The target was a lipoate–protein ligase from Archaea; the sequence used may be only one domain of it. The binder was a minibinder of 93 residues. Every structure and every outcome below was computed, not measured, so whether any of these designs really binds is unknown.

Target sequence: MKINIPSYQQGLYKSAGGLIRVFLKEKDGKIDDILFTGDFFIFPEDSLNIMAQSLKNAALDKKIIIDTLKEVYLKENVDSPGATPEDFANAVMAATSR

Starting design: QTEREIEAVKALVKGQSFDLLDRDTFDNKLKSMDRVVERYRKSPRLRRIFVESVLELIEERSKPGYNPEYGPYFSKEDAEYYMRRIRKRFGVQ

Predicted complex (target, then binder):
Amino acid sequence: MKINIPSYQQGLYKSAGGLIRVFLKEKDGKIDDILFTGDFFIFPEDSLNIMAQSLKNAALDKKIIIDTLKEVYLKENVDSPGATPEDFANAVMAATSR
Amino acid sequence: QTEREIEAVKALVKGQSFDLLDRDTFDNKLKSMDRVVERYRKSPRLRRIFVESVLELIEERSKPGYNPEYGPYFSKEDAEYYMRRIRKRFGVQ
């Protein structure tokens, strides 16, 4: 994964399971595109892609993002040792604090 | 141990960026590895593959030519420190 993606905003959040990096593209107060990377483990292996897809077109509101990710965690039986849906949401909000 | 399970373990490790790993956060990485190792408690082979795959990735990402755009993610000295800590904690060569 490249460290920088031109025209994307970046956010970082330190979870107990590792650093979470977000690349975010906003449009009209919503998530136009989003990518999760970092130094955490997550199961199953395609969880990050599913999480990113579930957030497309979501409002940039922390509670909405947390609830969306919680649904993915439940539906896909996601396990991310030391990282939670709230941690990922914090990383997303960090990308928007510019 | 199925071939699919082995591929999933390798894919889990290969997805790690390590671009933000430093000595101050490394203890947290070890704790996250403890949790993954527990997931494989009933499969010593998958546990070994997991730990060895992490060691290989750390060594690969310390090489000067690994990422020509950004260079190596950490120094060889740091990589040796991380690998030594992992080998000691998880009992691998």

The starting design, the first parent sequence, was modelled against target strands and loops running from Met1 to Gly82. Its center was target Phe41, covered by binder Leu12 on helix 1, Ser32, Met33 and Val36 on helix 2, and Phe50 on helix 3. The binder loop from Gln16 to Leu21 ran along target Gly38, Asp39 and Phe40, largely through hydrogen bonds. At the edges, binder Asp19 formed a salt bridge with target Arg21, binder Arg39 formed another with target Asp79, and binder Tyr70 and Tyr73 met the start of the target chain. Each round made two changes to the parent sequence of that moment.

## Round 1: Asp19Glu and Asn28Gly

Binder Asp19, in the loop, packed against target Ile3 and formed a salt bridge with target Arg21, but also sat near the like charge of target Asp39. Binder Asn28, on helix 2, made only slight contact with target Lys14 and Ala16.

In silico, Asp19Glu with Asn28Gly should not noticeably alter affinity for the target. The parent sequence stayed as it was. Glu19 kept the salt bridge and packed on target Leu19 instead of Ile3, while Gly28 grazed only Ala16. Binder Lys29 no longer packed on target Asp39. The retained acid probably explains why so little changed.

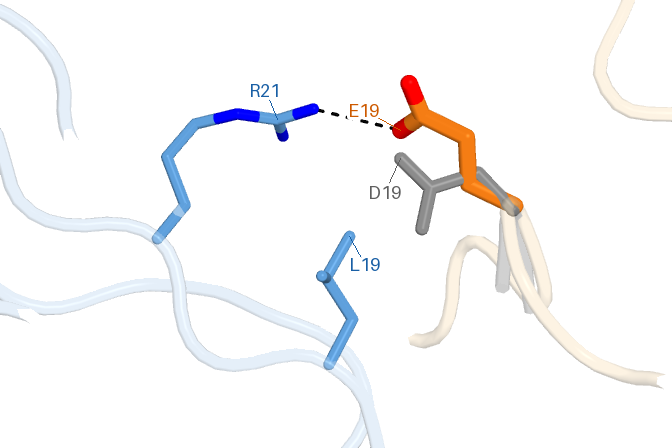
Close-up of Asp19Glu, with the old binder side chain in gray, the new one in orange, and target Leu19 and Arg21 in blue. Each close-up shows one of several predicted models, with close polar atoms joined by dashes; the text goes by what most predictions agree on, which may be fewer bonds.

## Round 2: Phe18Leu and Val36Thr

Binder Phe18, in the loop, reached target Asp39 through a hydrogen bond from its backbone, not its side chain. Binder Val36, on helix 2, packed on target Phe41.

Note on Phe18Leu with Val36Thr: predicted binding goes down. The parent sequence was kept. The variant had no reliably modelled position, so its contacts could not be compared. One plausible cause is that threonine puts a polar group where valine had offered a purely nonpolar surface to Phe41.

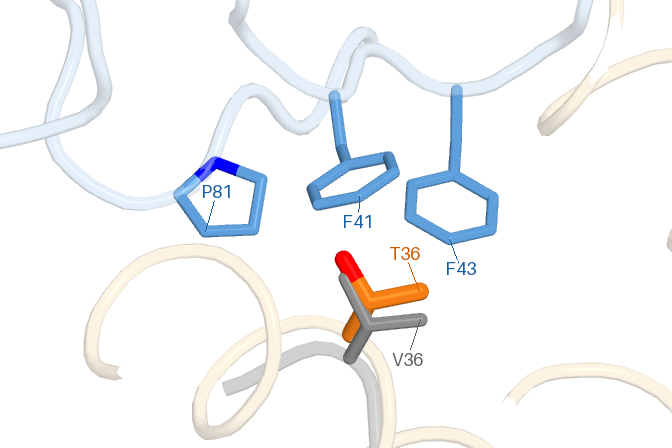
Close-up of Val36Thr, with target Phe41, Phe43 and Pro81.

## Round 3: Phe50Arg and Tyr73His

Binder Phe50, on helix 3, packed on target Phe41. Binder Tyr73, in a loop, used its side chain to hydrogen-bond to the backbone of target Met1.

Scored Phe50Arg with Tyr73His. Verdict: a large predicted loss. Neither change was carried forward. No trustworthy arrangement emerged for the pair, leaving the new contacts unknown. A charged arginine is likely a poor substitute for an aromatic ring against Phe41, though the histidine may have contributed.

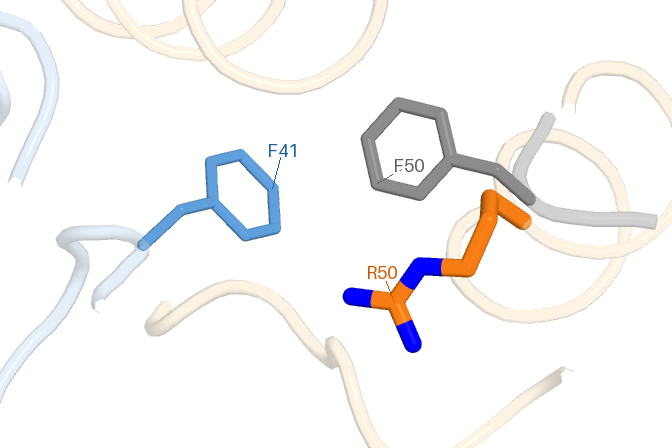
Close-up of Phe50Arg, with target Phe41.

## Round 4: Leu12Trp and Asp19Lys

Binder Leu12, on helix 1, packed on target Phe41 and Phe43. Binder Asp19 held its salt bridge with target Arg21 and packed on target Ile3.

In silico, Leu12Trp with Asp19Lys should lower affinity for the target. The parent sequence did not change. The model could not settle the variant's placement. Lysine at 19 would bring positive charge toward positively charged Arg21, a likely penalty; the effect of the bulkier tryptophan cannot be separated from it.

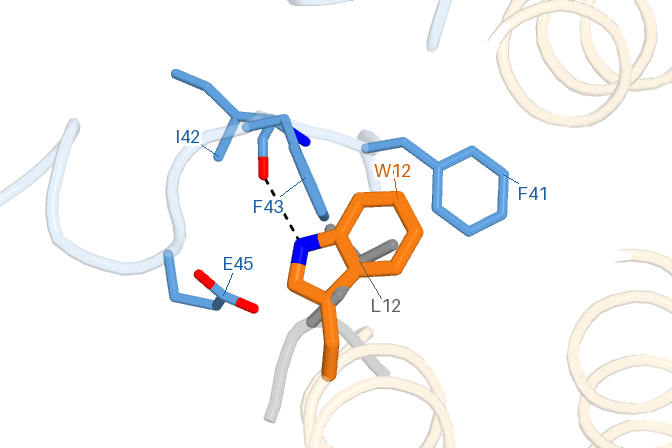
Close-up of Leu12Trp, with target Phe41, Ile42, Phe43 and Glu45.

## Round 5: Phe50Val and Tyr70Met

Binder Phe50 again gave up its aromatic contact with target Phe41, this time for a smaller nonpolar side chain. Binder Tyr70, in a loop, had packed on target Lys2 and Ile3.

Note on Phe50Val with Tyr70Met: predicted binding goes down. Both changes were dropped. With no dependable pose, the replacement contacts remain unknown. Valine is smaller than phenylalanine and probably covers less of Phe41, but the methionine could also have mattered.

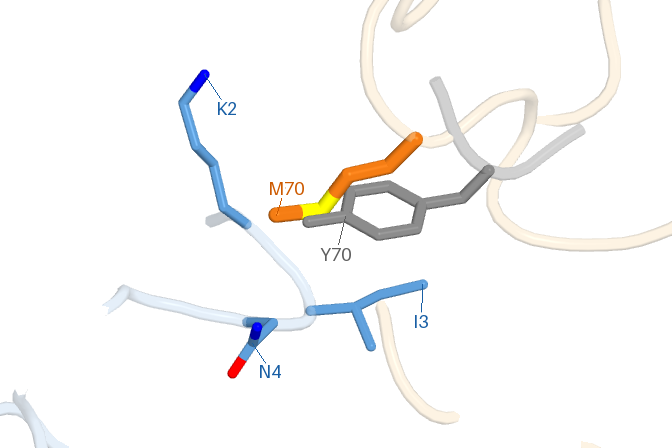
Close-up of Tyr70Met, with target Lys2, Ile3 and Asn4.

## Round 6: Asp19Glu and Arg35Glu

Asp19Glu returned with a different partner. Binder Asp19 still had its contacts with target Ile3 and Arg21, while binder Arg35, on helix 2, packed on target Pro81.

Scored Asp19Glu with Arg35Glu. Verdict: a large predicted gain. Both changes entered the parent sequence. Glu19 kept the salt bridge with Arg21, packed on target Leu19, and gained a backbone hydrogen bond to target Asp39. Glu35 still packed on Pro81. Elsewhere, binder Ala8 now packed on target Glu45 and Leu20 on target Lys14, and the backbone of Ser17 bonded to Asp39; packing by Ser17 on Gly38, Lys29 on Asp39 and Ser32 on Gly17 was lost.

These contacts do not account for the size of the gain. The reversed charge at 35 may have contributed, but it was not tested alone.

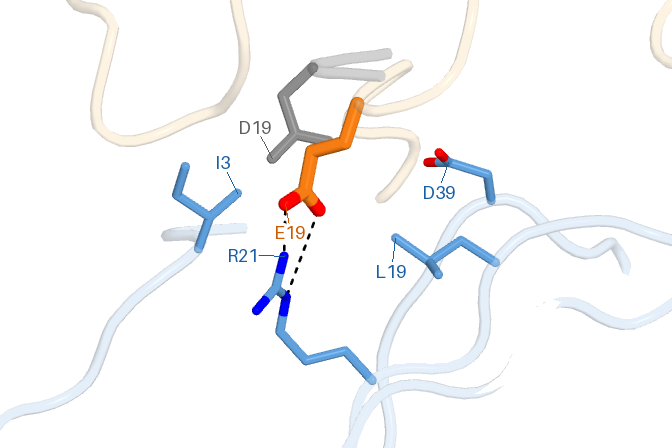
Close-up of Asp19Glu, with target Ile3, Leu19, Arg21 and Asp39.

## Round 7: Lys29Phe and Glu35Arg

Binder Lys29, on helix 2, used its side chain to hydrogen-bond to the backbone of target Asp39. Binder Glu35 packed on target Pro81; this change restored the original arginine there.

In silico, Lys29Phe with Glu35Arg should lower affinity for the target. The parent sequence retained Lys29 and Glu35. Phe29 packed on target Phe41, and Arg35 touched target Ala16 and Gly82, with a hydrogen bond to the Ala16 backbone. The pose shifted, and binder Ser17 lost both its hydrogen bonds to Asp39, though it gained one to the Gly38 backbone. Losing polar contact with Asp39 probably outweighed the added packing.

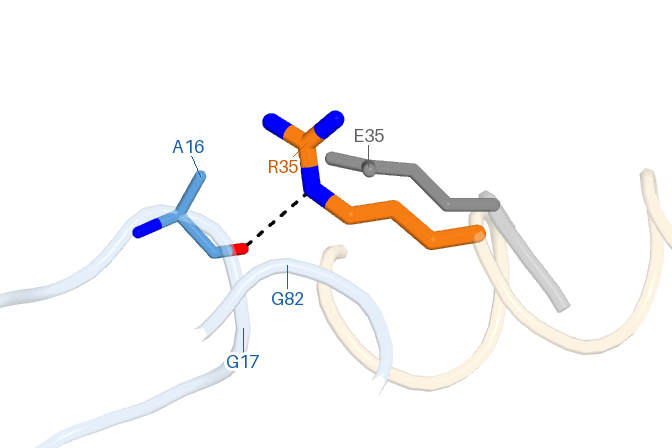
Close-up of Glu35Arg, with target Ala16, Gly17 and Gly82.

## Round 8: Gln16Leu and Leu21Ile

Binder Gln16, in the loop, packed on target Asp39 and Phe41, and its side chain hydrogen-bonded to the backbone of target Phe40. Binder Leu21 had no lasting contact with the target.

Note on Gln16Leu with Leu21Ile: predicted binding goes down, by a wide margin. The parent sequence was left alone. The modelled position was too uncertain to read contacts from. Leucine's side chain cannot form the hydrogen bond that glutamine made, which is a likely part of the loss.

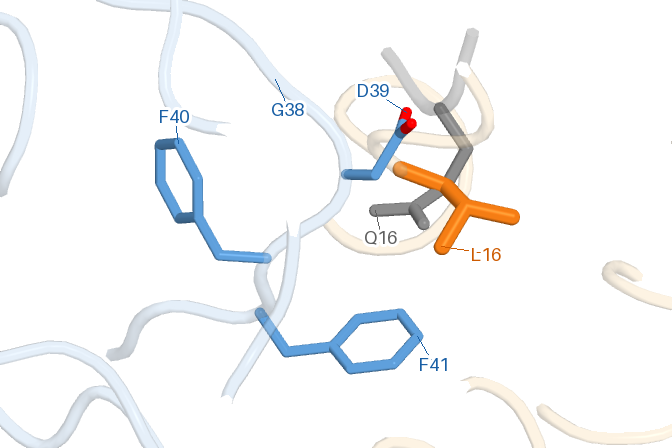
Close-up of Gln16Leu, with target Gly38, Asp39, Phe40 and Phe41.

## Round 9: Ser17Asn and Lys29Phe

Binder Ser17, in the loop, hydrogen-bonded to target Asp39 through both its backbone and its side chain. Binder Lys29 bonded to the Asp39 backbone.

Scored Ser17Asn with Lys29Phe. Verdict: a predicted loss. Neither change was kept. Asn17 made only passing contact with target Thr37 and Gly38, while Phe29 packed on Asp39 and Phe41. The pose shifted: binder Gln16 and Glu19 gained hydrogen bonds, to the Ile42 backbone and to Thr37, but Leu12 came away from Phe41. The lost hydrogen bonds to Asp39 are the likeliest cost.

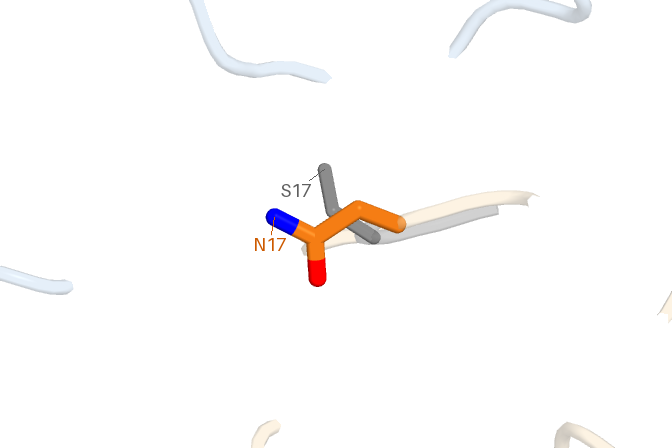
Close-up of Ser17Asn, with no target residue close enough to be drawn.

## Round 10: Gln16Asn and Lys29His

Binder Gln16 still bonded to the target Phe40 backbone and packed on target Asp39 and Phe41. Binder Lys29 still bonded to the Asp39 backbone. Both changes replaced one polar side chain with another.

In silico, Gln16Asn with Lys29His should raise affinity for the target. Both became part of the parent sequence. Asn16 kept the bond to the Phe40 backbone and added one to Asp39, while packing on Asp39, Phe40 and Phe41. His29 also hydrogen-bonded to Asp39 and packed on it. With a shifted pose, binder Ala11 packed on target Phe43, Leu12 on Pro81, and Ser17 exchanged its bonds to Asp39 for one to Thr37. Two polar side chains meeting acidic Asp39 may explain the gain, but their shares are unknown.

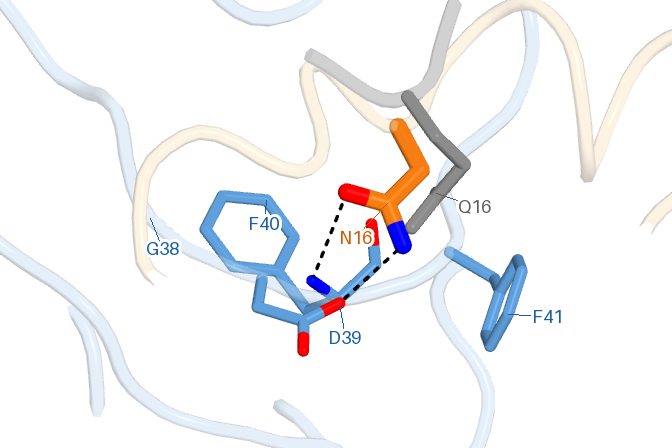
Close-up of Gln16Asn, with target Gly38, Asp39, Phe40 and Phe41.

## Round 11: Ser17Asn and His29Phe

Binder Ser17 now hydrogen-bonded to target Thr37 and to the Gly38 backbone. Binder His29 hydrogen-bonded to target Asp39 and packed on it.

Note on Ser17Asn with His29Phe: predicted binding goes down sharply. The parent sequence kept serine and histidine. Asn17 held the bond to Thr37 but not the one to Gly38, and Phe29 packed on Phe41 rather than Asp39. Binder Leu20 lost its backbone pairing with Gly38, and Ser32 its bonds to the Gly17 and Gly18 backbones. The loss of several polar contacts together is a reasonable explanation.

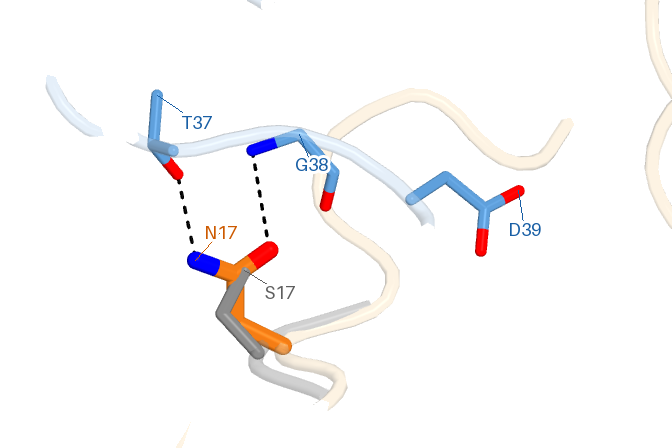
Close-up of Ser17Asn, with target Thr37, Gly38 and Asp39.

## Round 12: His29Phe and Asn67Asp

His29Phe was paired here with a change at binder Asn67, a loop residue with no lasting target contact. His29 still had its hydrogen bond to target Asp39.

Scored His29Phe with Asn67Asp. Verdict: a large predicted loss. The parent sequence stood. Phe29 moved its packing to target Phe41, and binder Asn16 also lost its bond to Asp39. Asp67 touched nothing steadily, so the nonpolar ring at 29 is the likelier source of the loss, though not a proven one.

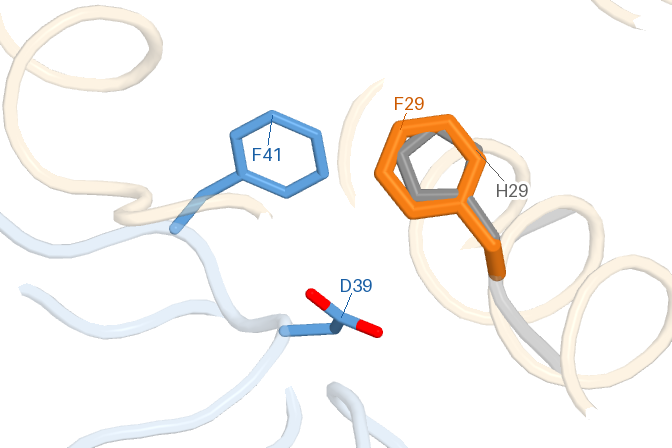
Close-up of His29Phe, with target Asp39 and Phe41.

## Round 13: Asp34Ser and Glu35Arg

Binder Asp34, on helix 2, had no lasting target contact. Its neighbor Glu35 packed on target Ala16, Pro81 and Gly82.

In silico, Asp34Ser with Glu35Arg should lower affinity for the target by a large amount. Both changes were set aside. Arg35 kept all three packing contacts and added a hydrogen bond to the Ala16 backbone, while Ser34 touched nothing steadily. Farther away, Asn16 lost its bond to Asp39 and Leu12 its contact with Pro81. The local contacts do not explain the drop; the removal of two negative charges may be involved.

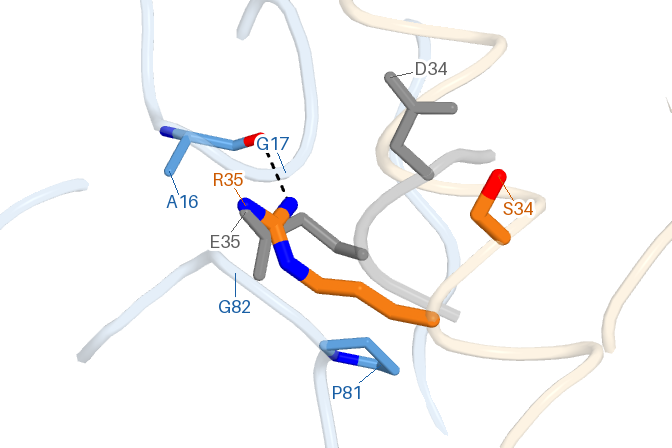
Close-up of Glu35Arg and Asp34Ser, with target Ala16, Gly17, Pro81 and Gly82.

## Round 14: Asn28Gly and Glu35Arg

Binder Asn28 now packed on target Lys14 and Leu19, more firmly than in the starting design. Glu35 still packed on Ala16, Pro81 and Gly82.

Note on Asn28Gly with Glu35Arg: predicted binding goes down. The parent sequence was retained. Gly28 had no steady contact, and Arg35 kept Pro81 and Gly82 but not Ala16. Binder Tyr70 gained contacts with Ile3 and the Asn4 backbone, while Glu19 and Leu20 lost their backbone pairings with Gly38. Glycine has no side chain to cover Lys14 and Leu19, a probable contributor.

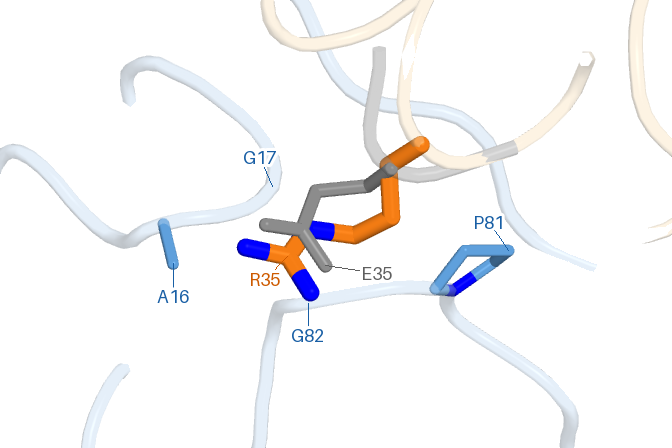
Close-up of Glu35Arg, with target Ala16, Gly17, Pro81 and Gly82.

## Round 15: Asn28Gly and His29Phe

These neighboring helix 2 residues held adjoining parts of the target: Asn28 packed on Lys14 and Leu19, and His29 bonded to Asp39.

Scored Asn28Gly with His29Phe. Verdict: a large predicted loss. The parent sequence was unchanged. Gly28 touched nothing steadily, and Phe29 packed on Asp39 and Phe41 without a hydrogen bond. Asn16 lost its bond to Asp39, and Glu19 its bond to the Ile3 backbone. New backbone bonds from Glu19 and Leu20 to Asp39 did not compensate, perhaps because so much side-chain polarity had gone.

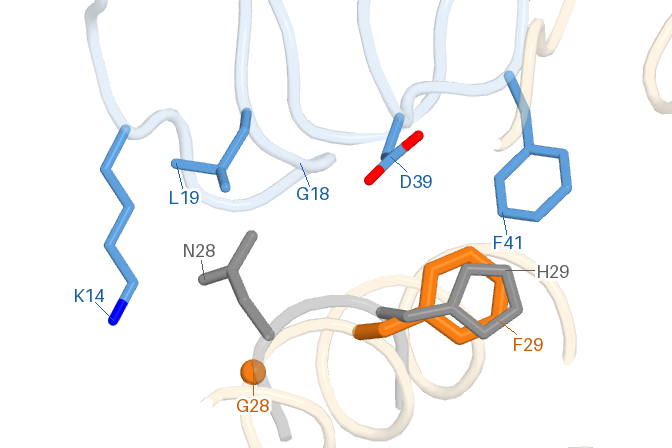
Close-up of His29Phe and Asn28Gly, with target Lys14, Gly18, Leu19, Asp39 and Phe41.

## Round 16: Asn16Tyr and Glu19Asp

Binder Asn16 hydrogen-bonded to target Asp39 and to the Phe40 backbone. Binder Glu19 held the salt bridge with target Arg21, and its side chain bonded to the Ile3 backbone; its own backbone bonded to Lys2 and Gly38.

In silico, Asn16Tyr with Glu19Asp should greatly lower affinity for the target. Asn16 and Glu19 remained in the parent sequence. The model offered no settled pose to compare. Tyrosine is much larger than asparagine and may not fit this close-packed loop; the shorter acid at 19 may also have played a part.

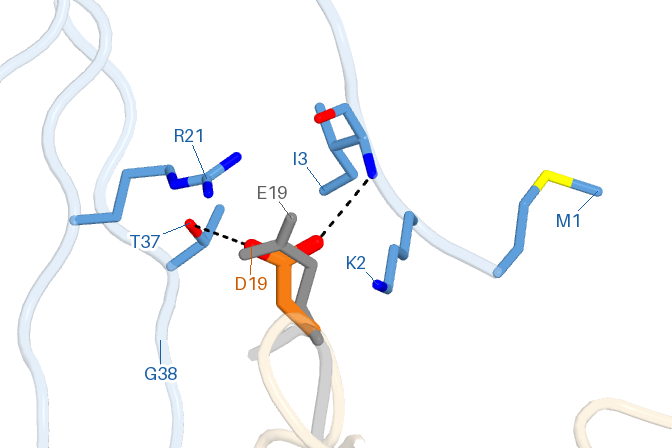
Close-up of Glu19Asp, with target Met1, Lys2, Ile3, Arg21, Thr37 and Gly38.

## Round 17: Asn16Leu and Ser17Asn

Both changes fell in the binder loop. Asn16 had its bonds to target Asp39 and the Phe40 backbone, and Ser17 its bonds to target Thr37 and the Gly38 backbone.

Note on Asn16Leu with Ser17Asn: predicted binding drops steeply. The parent sequence kept its loop. Leu16 still packed on Phe40 and Phe41 but had no hydrogen bond. Asn17 packed on Phe40 and paired with its backbone, giving up Thr37 and Gly38. Nonpolar packing probably could not replace the lost side-chain hydrogen bonds.

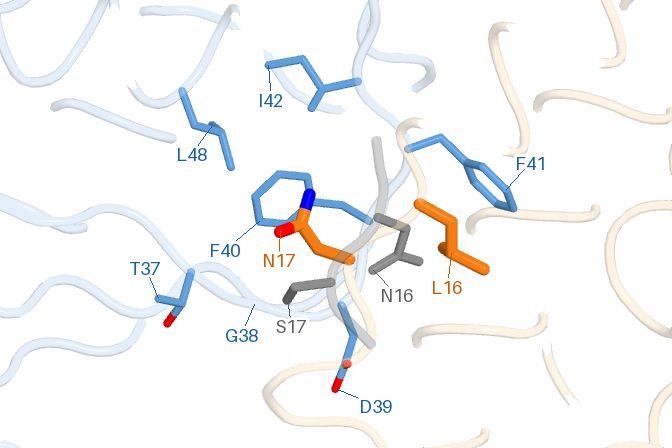
Close-up of Asn16Leu and Ser17Asn, with target Thr37, Gly38, Asp39, Phe40, Phe41, Ile42 and Leu48.

## Round 18: Gly15Ala and Phe50Tyr

Binder Gly15, at the end of helix 1, lay lightly against target Phe40, Ile42 and Glu45. Binder Phe50 packed on target Phe41.

Scored Gly15Ala with Phe50Tyr. Verdict: a large predicted loss. Neither change was adopted. The new contacts could not be read from an unsettled pose. Tyrosine adds a polar hydroxyl to a ring that had packed on Phe41, and alanine adds bulk at 15; either may have hurt.

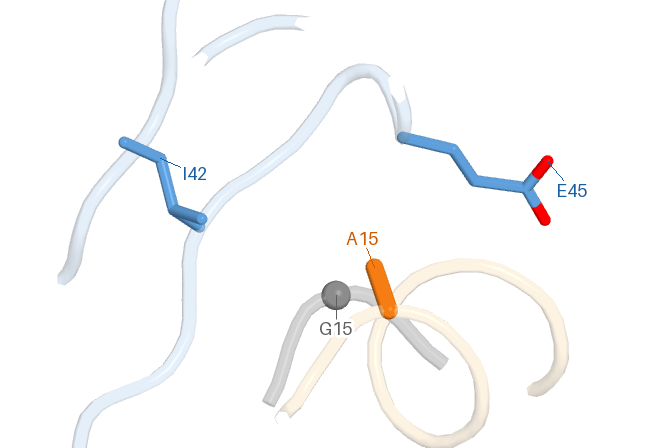
Close-up of Gly15Ala, with target Ile42 and Glu45.

## The overall best design

The best design was the parent sequence set in round 10. It differed from the starting design by Gln16Asn, Asp19Glu, Lys29His and Arg35Glu, and its predicted binding was far better.

Final design: QTEREIEAVKALVKGNSFELLDRDTFDNHLKSMDEVVERYRKSPRLRRIFVESVLELIEERSKPGYNPEYGPYFSKEDAEYYMRRIRKRFGVQ

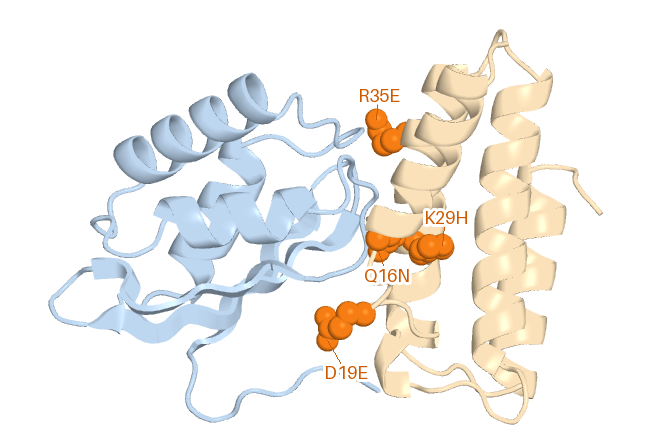
The whole final complex, with the target in pale blue, the binder in pale orange, and the side chains that differ from the start as orange spheres.

## What this target wants from a binder

The predictions favor a nonpolar cluster over target Phe41, built from binder Leu12, Met33, Val36, Phe50 and Val54, with Leu12 also reaching Phe43 and Pro81. Position 50 seems to need phenylalanine: arginine, valine and tyrosine all fared worse, though each came with a second change.

Beside that cluster, target Asp39 and the nearby backbone favor small or medium polar side chains. Asparagine at 16, serine at 17 and histidine at 29 served best together. Leucine or tyrosine at 16, asparagine at 17 and phenylalanine at 29 appeared only in losing pairs. Phenylalanine at 29 did pack on Phe41, so extra nonpolar contact there is no substitute for polar contact with Asp39.

Position 19 favors an acid to pair with target Arg21. Glutamate is the better-supported choice, but aspartate was never compared with it alone. At 35, glutamate is favored over arginine, which lost in all three pairs that restored it, even when it gained contacts. The reason remains unclear. Asparagine at 28 is worth keeping for its cover of Lys14 and Leu19, since glycine there never came with a gain.

The predictions therefore advise against placing charge on Phe41, nonpolar side chains against Asp39, or positive charge beside Arg21. Because every round paired two changes, single-change tests would be the clearest next step.